The target is the Holliday junction branch migration complex subunit RuvA from Gammaproteobacteria, or possibly one domain of it: MIGRLRGIIIEKQPPLVLIEVGGVGYEVHMPMTCFYELPEAGQEAIVFTHFVVREDAQLLYGFNNKQERTLFKELIKTNGVGPKLALAILSGMSAQQFVNAVEREEVGALVKLPGIGKKNRERLIVEMKDRFKGLHGDSLYASRRSGAHVSCQPGDRRC

The starting design was a 73-residue minibinder: PSPRERRIERVIRVLRGNVRFWLENGFSADHIRDHIQEYLRHKFEKRGIRYRVRQRGDAVSARVDDRVYPLIQ

The predicted pose of the binder on its target:
């Protein structure tokens, strides 16, 4: 429903940012690895959002780009991973770090993340790797495949 | 207070909020220290503001210019 906000940062009270758009103040929950990229209060920001509606709450989660939002949405589909835990995961690792750990099956990279036991870390890796396979040519970090080619020497288009 | 000092204090205030979030979610002092370092680099490096993060056990502080700011006690 609410997918993107372009507005003025009024206040930062981590993990919350208050963004004003046309006189309306939106309280947006951001992972810390996204939050610290925000400009200072008084400046304009663009935030991609995921809107969660519950019987007792209406919550906006915010990200710097669509890829970070997509990862969050896939995380919360995982059994035992709700928005609060997903926010904590992406507050302890960037989205790119998390995707790398999953693709490389590096369970050890997740040890630093609180709230996830050993069994659940292993399960999370398996489930998320499977979900990443479902993200066709529009992978979370499509430049990931192209990035390998970018490291080639000048003049070699295949490298 | 000068404009530079006001900027430093705003950055530290937000950082303390970040630290509070990390502590409440069970992150270790070692992990939080790494995030503090990255945050201060992002906020201060291009502005030429000198800083150094110090850790003594589970206590973490930042020296910014000539002033020390406790972050985890």
């Amino acid at each position: 429903m609410i997918g993107r906000l372009r507005g003025i940062i009024i206040e930062k009270q981590p993990p919350l940012v208050l963004i004003e758009v046309g006189g309306v103040g939106y309280e947006v929950h951001m992972p810390m690895t996204c939050f610290y990229e925000l400009p200072e209060a008084g400046q304009e920001a663009i935030v991609f959002t995921h809107f969660v509606v519950r019987e007792d709450a209406q919550l906006l989660y915010g990200f710097n780009n669509k890829q970070e939002r997509t990862l969050f949405k896939e995380l919360i589909k995982t059994n035992g991973v709700g928005p609060k835990l997903a926010l904590a995961i992406l507050s302890g690792m960037s989205a790119q770090q998390f995707v790398n750990a999953v693709e490389r099956e590096e369970v050890g990279a997740l040890v630093k993340l609180p709230g996830i036991g050993k069994k659940n870390r292993e399960r999370l890796i398996v489930e998320m790797k499977d979900r990443f396979k479902g993200l066709h040519g529009d992978s979370l970090y499509a430049s990931r495949r192209s990035g390998a080619h970018v490291s080639c020497q000048p003049g070699d288009r295949r490298c | 207070p000068s404009p530079r000092e006001r900027r430093i204090e705003r950055v530290i205030r937000v950082l303390r909020g970040n630290v509070r979030f990390w502590l409440e979610n069970g992150f270790s002092a070692d992990h939080i220290r790494d995030h503090i370092q990255e945050y201060l680099r992002h906020k201060f490096e291009k502005r030429g503001i000198r800083y150094r993060v110090r850790q003594r056990g589970d206590a973490v502080s930042a020296r910014v210019d000539d002033r020390v700011y406790p972050l985890i006690q």

All structures and outcomes here, including every statement about binding, are computed predictions that no assay has tested.

The site ran from the target's K12, P14 and P15, across a helix carrying M32, F35 and Y36 and the loop after it, to a helical stretch from L87 to G92 and a loop at K112 to P114. The binder met it with two helices and their connecting loop. Helix 1 presented V14, N18, F21 and W22, while its R7 and R10 formed salt bridges with target E40. The loop supplied F27, and helix 2 supplied H31, H35, Y39, H42 and K43. Each mutant was made from the best design so far, called the baseline, and compared with it.

The first mutant, H35→T in helix 2, was far less likely to bind, by the model. The histidine had rested against target G92 and hydrogen bonded to its backbone. Threonine is probably too short to span that gap, and its branched side chain suits a helix poorly. No reliable bound arrangement emerged.

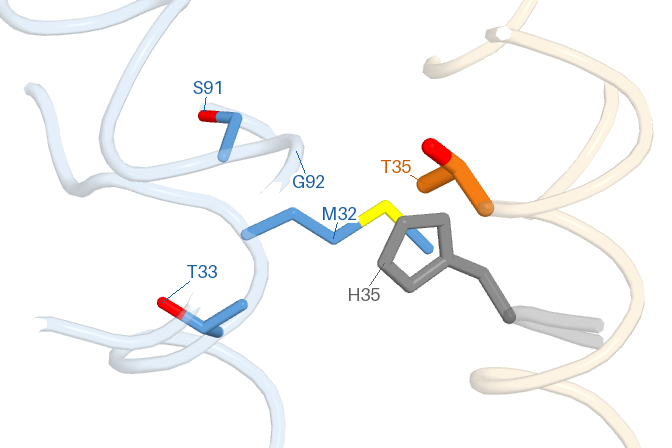
H35→T near target M32, T33, S91 and G92, with the old side chain in gray, the new one in orange and target residues in blue. Here and below, any dashes link polar atoms that lie close in one sampled model; only those that persist from model to model count as bonds in the text.

With H42→Y, the modelled interface deteriorated. Binder H42 had lain against target Y36, and the mutant could not be placed with confidence. Although tyrosine is also aromatic, its longer side chain may not have fitted the same space.

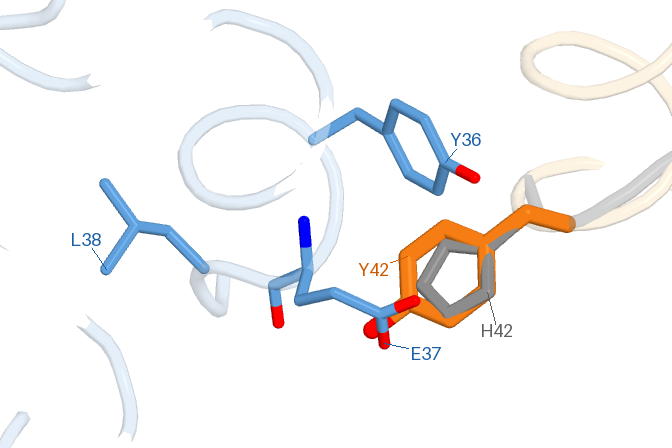
H42→Y laid onto the earlier design's pose, beside target Y36, E37 and L38.

N18→A, in helix 1, improved the modelled interface greatly and became the baseline. Alanine touched the same target residues as asparagine had, P14 and M32. Both are nonpolar, so the likely benefit was removing an amide that had no hydrogen bond partner there; alanine also favors a helix. Helix 2 made new contacts too: H35 hydrogen bonded to target Y36, Y39 met target F35, and K43 bonded to that residue's backbone. The salt bridge from binder R10 to target E40 was lost.

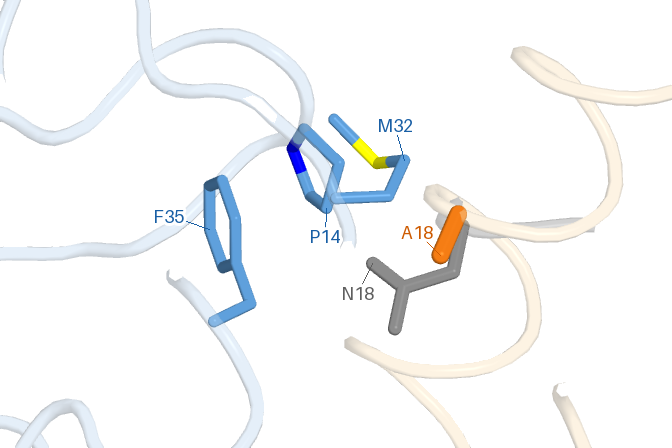
N18→A among target P14, M32 and F35.

Combining W22→Q, H31→K and K43→I made predicted binding far less likely. Tryptophan had covered target M32 and hydrogen bonded to the backbone of S91, whereas glutamine bonded to target Y36 instead. Lysine at 31 preserved the contacts with target G92 but lost the one with K112, a like charge. Binder K43 had bonded to the backbone of target F35, Y36 and L38 and paired with E40. Isoleucine can do neither and only grazed target L38. Any of these losses could have contributed.

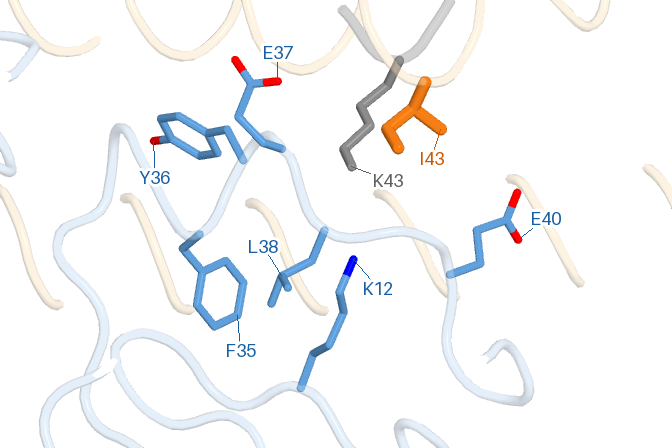
K43→I with target K12, F35, Y36, L38 and E40.

The next mutant carried G17→Q, F27→E and E38→L, and its modelled interface deteriorated sharply. Glutamine added contact with target P14. Glutamate at 27 touched target L113 but gave up the phenylalanine's hold on G92 and P114, and leucine at 38 lost the glutamate's contact with target Y36. Binder H31 also came away from target G92 and K112. A charge placed on a largely nonpolar patch is a plausible cause, though the three replacements shared one outcome.

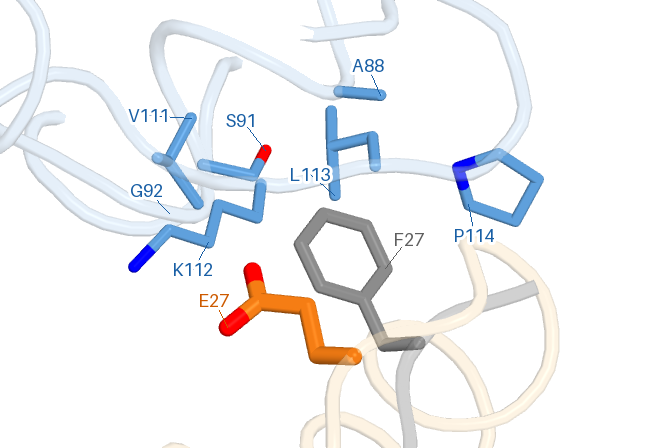
F27→E near target G92, K112, L113 and P114.

V14→Y, G26→I and H31→S together left the design much less likely to bind, by the model, with no dependable placement on the target. Valine had fitted against target K12 and P14, where tyrosine needs far more room. Glycine had only brushed target P114 and may have allowed a turn that isoleucine resists. Serine probably lacks the histidine's reach to target G92 and K112. These explanations could not be separated.

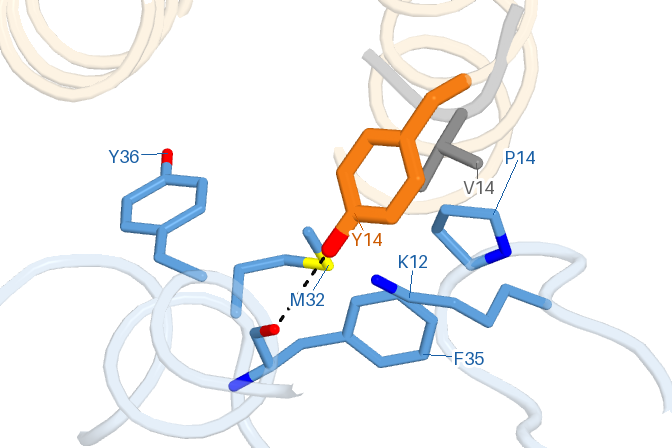
V14→Y beside target K12, P14, M32 and F35.

H35→Y left the modelled interface about as good as before, and the baseline stayed. Tyrosine retained the packing and backbone hydrogen bond at target G92 but not the bond to target Y36. Binder F27 gained contact with target L113, while H31 lost its contacts with G92. Set beside the threonine result, this suggested that position 35 needed a ring or comparable reach, without requiring histidine itself.

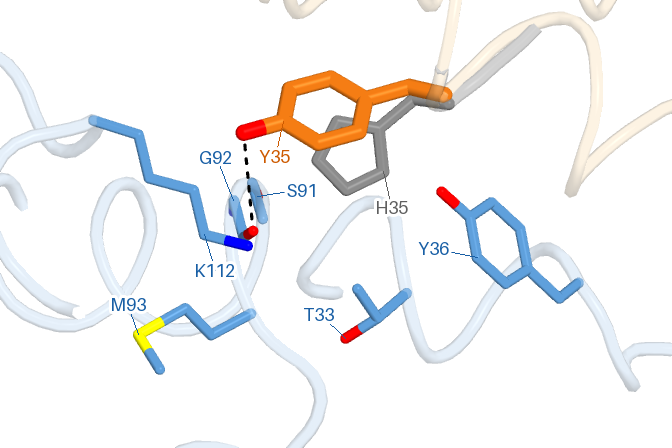
H35→Y near target Y36, S91, G92 and K112.

For F21→L, G26→F and F27→R, the predicted chance of binding fell steeply, and the complex was too uncertain to read contacts from. Binder F21 had spanned target P15, M32, L87 and S91, a broad surface that leucine would probably cover less fully. The loop also traded its flexible glycine for a bulky ring, and its ring on target G92 and P114 for a positive charge. No single replacement could be blamed.

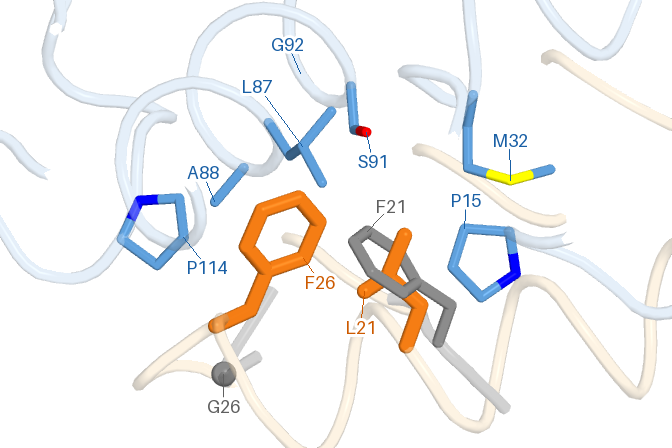
F21→L and G26→F with target P15, M32, L87, S91, G92 and P114.

A mutant with G26→A, F27→L and E38→D was also far less likely to bind, by the model, and found no settled position. Each replacement was chemically mild. Still, alanine restricts a turn more than glycine, leucine offers target G92 and P114 no flat ring, and aspartate has less reach toward target Y36 than glutamate. One or several of these differences may have mattered.

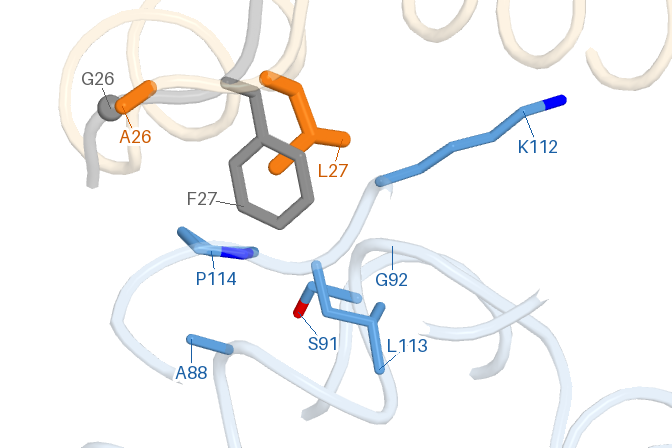
F27→L and G26→A near target G92, K112, L113 and P114.

W22→L on its own caused a large deterioration in the modelled interface. Leucine still touched target M32 but could not replace the tryptophan's hydrogen bond to the backbone of S91. Binder H35 now leaned on target Y36 and lost its bond to G92, while F21 left target S91 and Y39 left target F35. With histidine at 35, the smaller side chain seemed to loosen the surrounding interface.

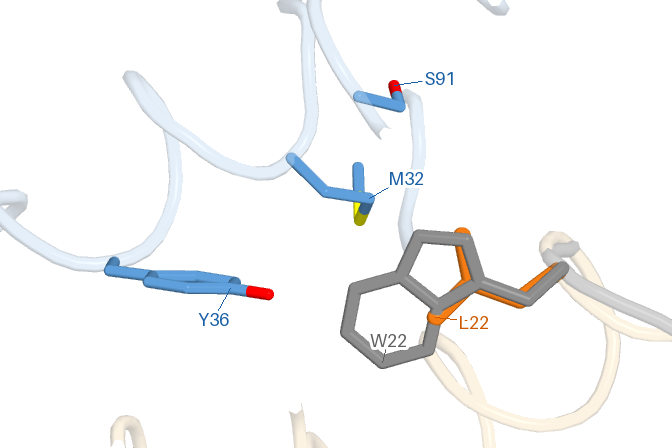
W22→L with target M32, Y36 and S91.

Alone, G17→Q made the design less likely to bind, by the model. Glycine had scarcely reached target P14, while glutamine lay against both Q13 and P14. However, neighboring binder A18 lost contact with target M32. The added side chain may have propped helix 1 away from the surface, costing more than its own contacts gained.

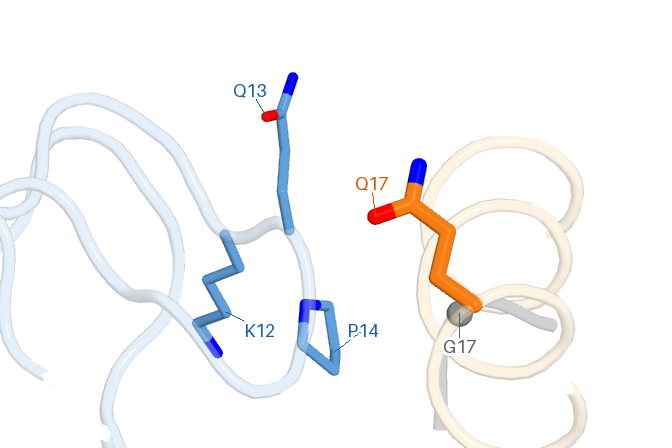
G17→Q beside target K12, Q13 and P14.

Y39→F made no real difference to predicted binding and was not carried forward. Phenylalanine sat against target F35 and Y36 just as tyrosine had, and binder K43 added packing against Y36. The ring, rather than its hydroxyl, appeared to do the work here.

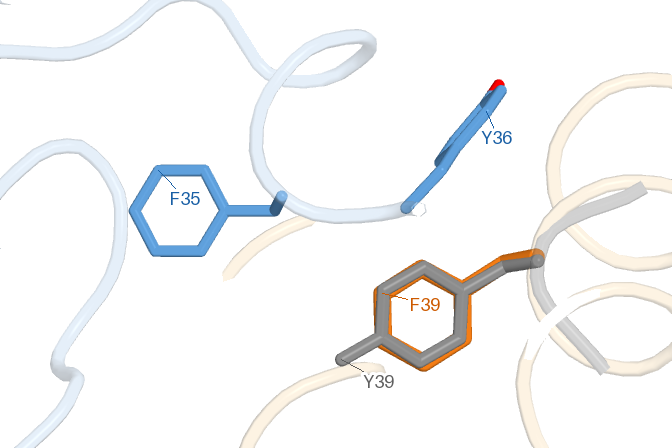
Y39→F against target F35 and Y36.

With W22→L, H35→Y and K46→R together, the modelled interface improved, and this mutant became the baseline, retaining A18. Leucine lacked the tryptophan's hydrogen bond but packed against both target M32 and S91. Tyrosine left the histidine's place at target G92, lying instead against M32 and Y36 and bonding to the M32 backbone. Neither lysine nor arginine at 46 held a lasting target contact.

Singly, W22→L had been very harmful in the model and H35→Y neutral. A reasonable inference is that shrinking residue 22 made room for the larger ring at 35, which filled in around target M32. A contribution from R46 could not be excluded, since it was never tried alone.

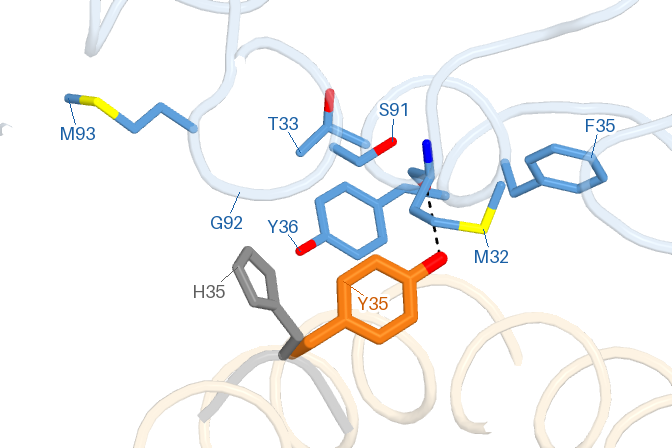
H35→Y with target M32, Y36, S91 and G92.

After L22→M, the design was about as likely to bind as before, by the model, so leucine stayed. Methionine kept the contact with target M32 but not S91, which binder F21 also lost. Meanwhile binder R7 and R10 paired with target E40, and F27 touched target A88. With Y35 present, either medium-sized nonpolar side chain seemed adequate, and the extra salt bridges brought no net gain.

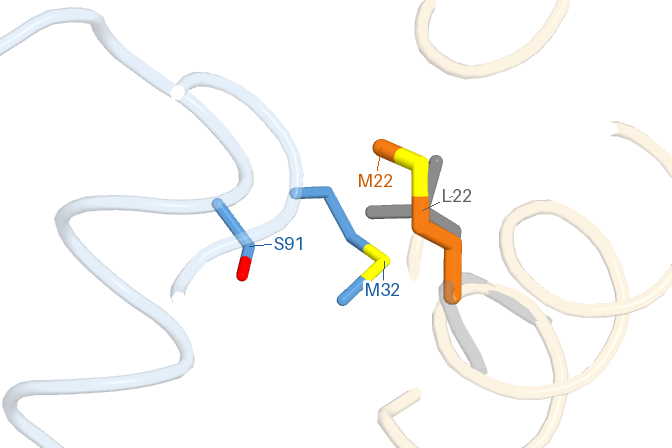
L22→M beside target M32 and S91.

The modelled interface deteriorated severely with Y39→P, which yielded no trustworthy complex. Proline removed the ring that had rested on target F35 and Y36. It also lacks the backbone hydrogen that a helix needs, so it probably distorted helix 2 as well.

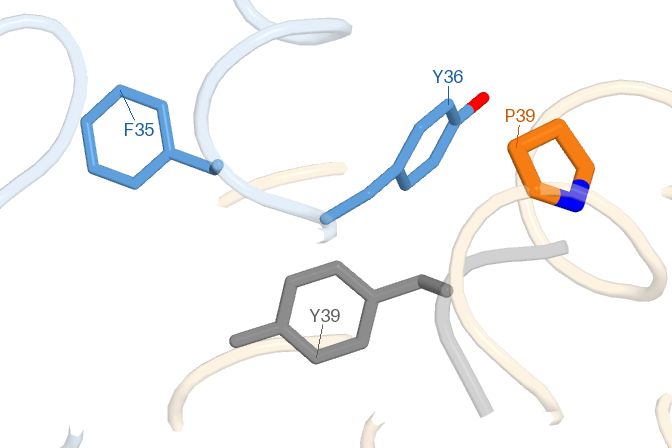
Y39→P laid onto the earlier design's pose, beside target F35 and Y36.

F27→N lowered the predicted likelihood of binding. Phenylalanine had covered target G92, L113 and P114, whereas asparagine reached only P114. Further away, binder F21 lost target S91, and both Y39 and K43 lost target F35, although V14 gained F35 and K43 gained packing on target Y36. A small polar side chain was apparently a poor substitute on this nonpolar patch, in line with the setbacks in the combined mutants that had replaced F27.

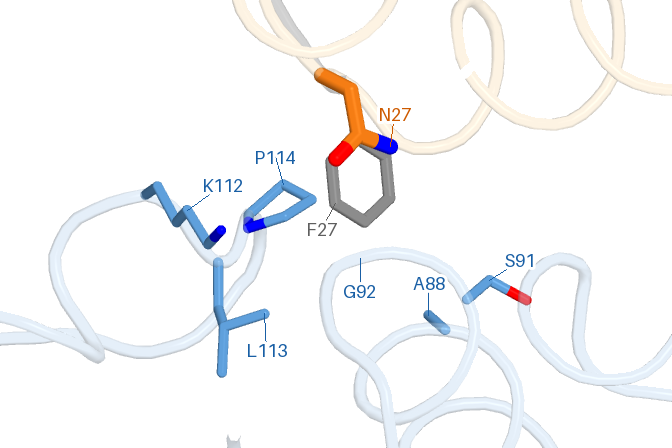
F27→N near target G92, L113 and P114.

G17→A was less likely to bind than the baseline, by the model. Its methyl group made fuller contact with target P14 than glycine had, but binder A18 lost target M32 and F21 lost target S91. Alanine usually stabilizes a helix, yet it repeated the pattern of the single glutamine replacement. Even a small side chain here seemed to hinder the close approach of helix 1.

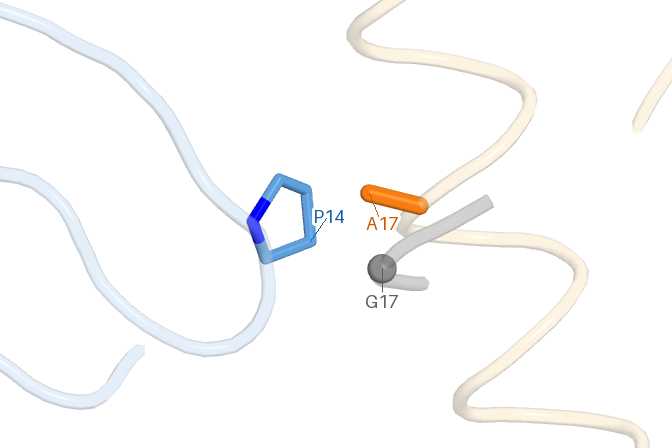
G17→A beside target P14.

The best design overall carried N18→A, W22→L, H35→Y and K46→R. By the model, it was far more likely to bind than the starting design, and its interface was predicted with confidence.

Its sequence was: PSPRERRIERVIRVLRGAVRFLLENGFSADHIRDYIQEYLRHKFERRGIRYRVRQRGDAVSARVDDRVYPLIQ

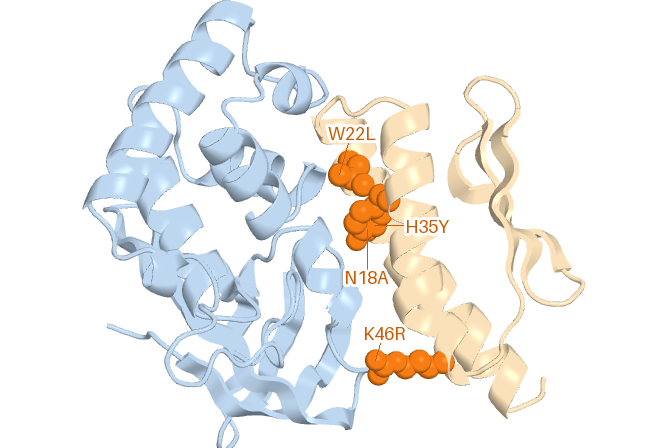
The whole final complex, with the target in pale blue, the binder in pale orange and the side chains that differ from the start as orange spheres.

Against this target, the predictions favor close, mostly nonpolar packing around its P14 and M32. On binder helix 1, that means glycine at 17 and alanine at 18, flanked by V14 and F21, though those two were replaced only in combinations. Positions 22 and 35 are best chosen together: leucine or methionine at 22 suited tyrosine at 35, in designs that also carried R46. The loop favors phenylalanine at 27, over target G92, L113 and P114. Helix 2 favors tyrosine or phenylalanine at 39, against target F35 and Y36, and histidine over tyrosine at 42. Binder G26, H31, E38 and K43 are prudent to keep, with H31 and K43 supplying hydrogen bonds to the target backbone, but none was tested singly.

The predictions argue against adding a side chain at 17, an amide at 18, a polar residue at 27, a short one at 35, proline at 39, or shrinking W22 while 35 remains histidine. Salt bridges from helix 1 to target E40 appear dispensable, and a snug fit around target M32 appears to matter more.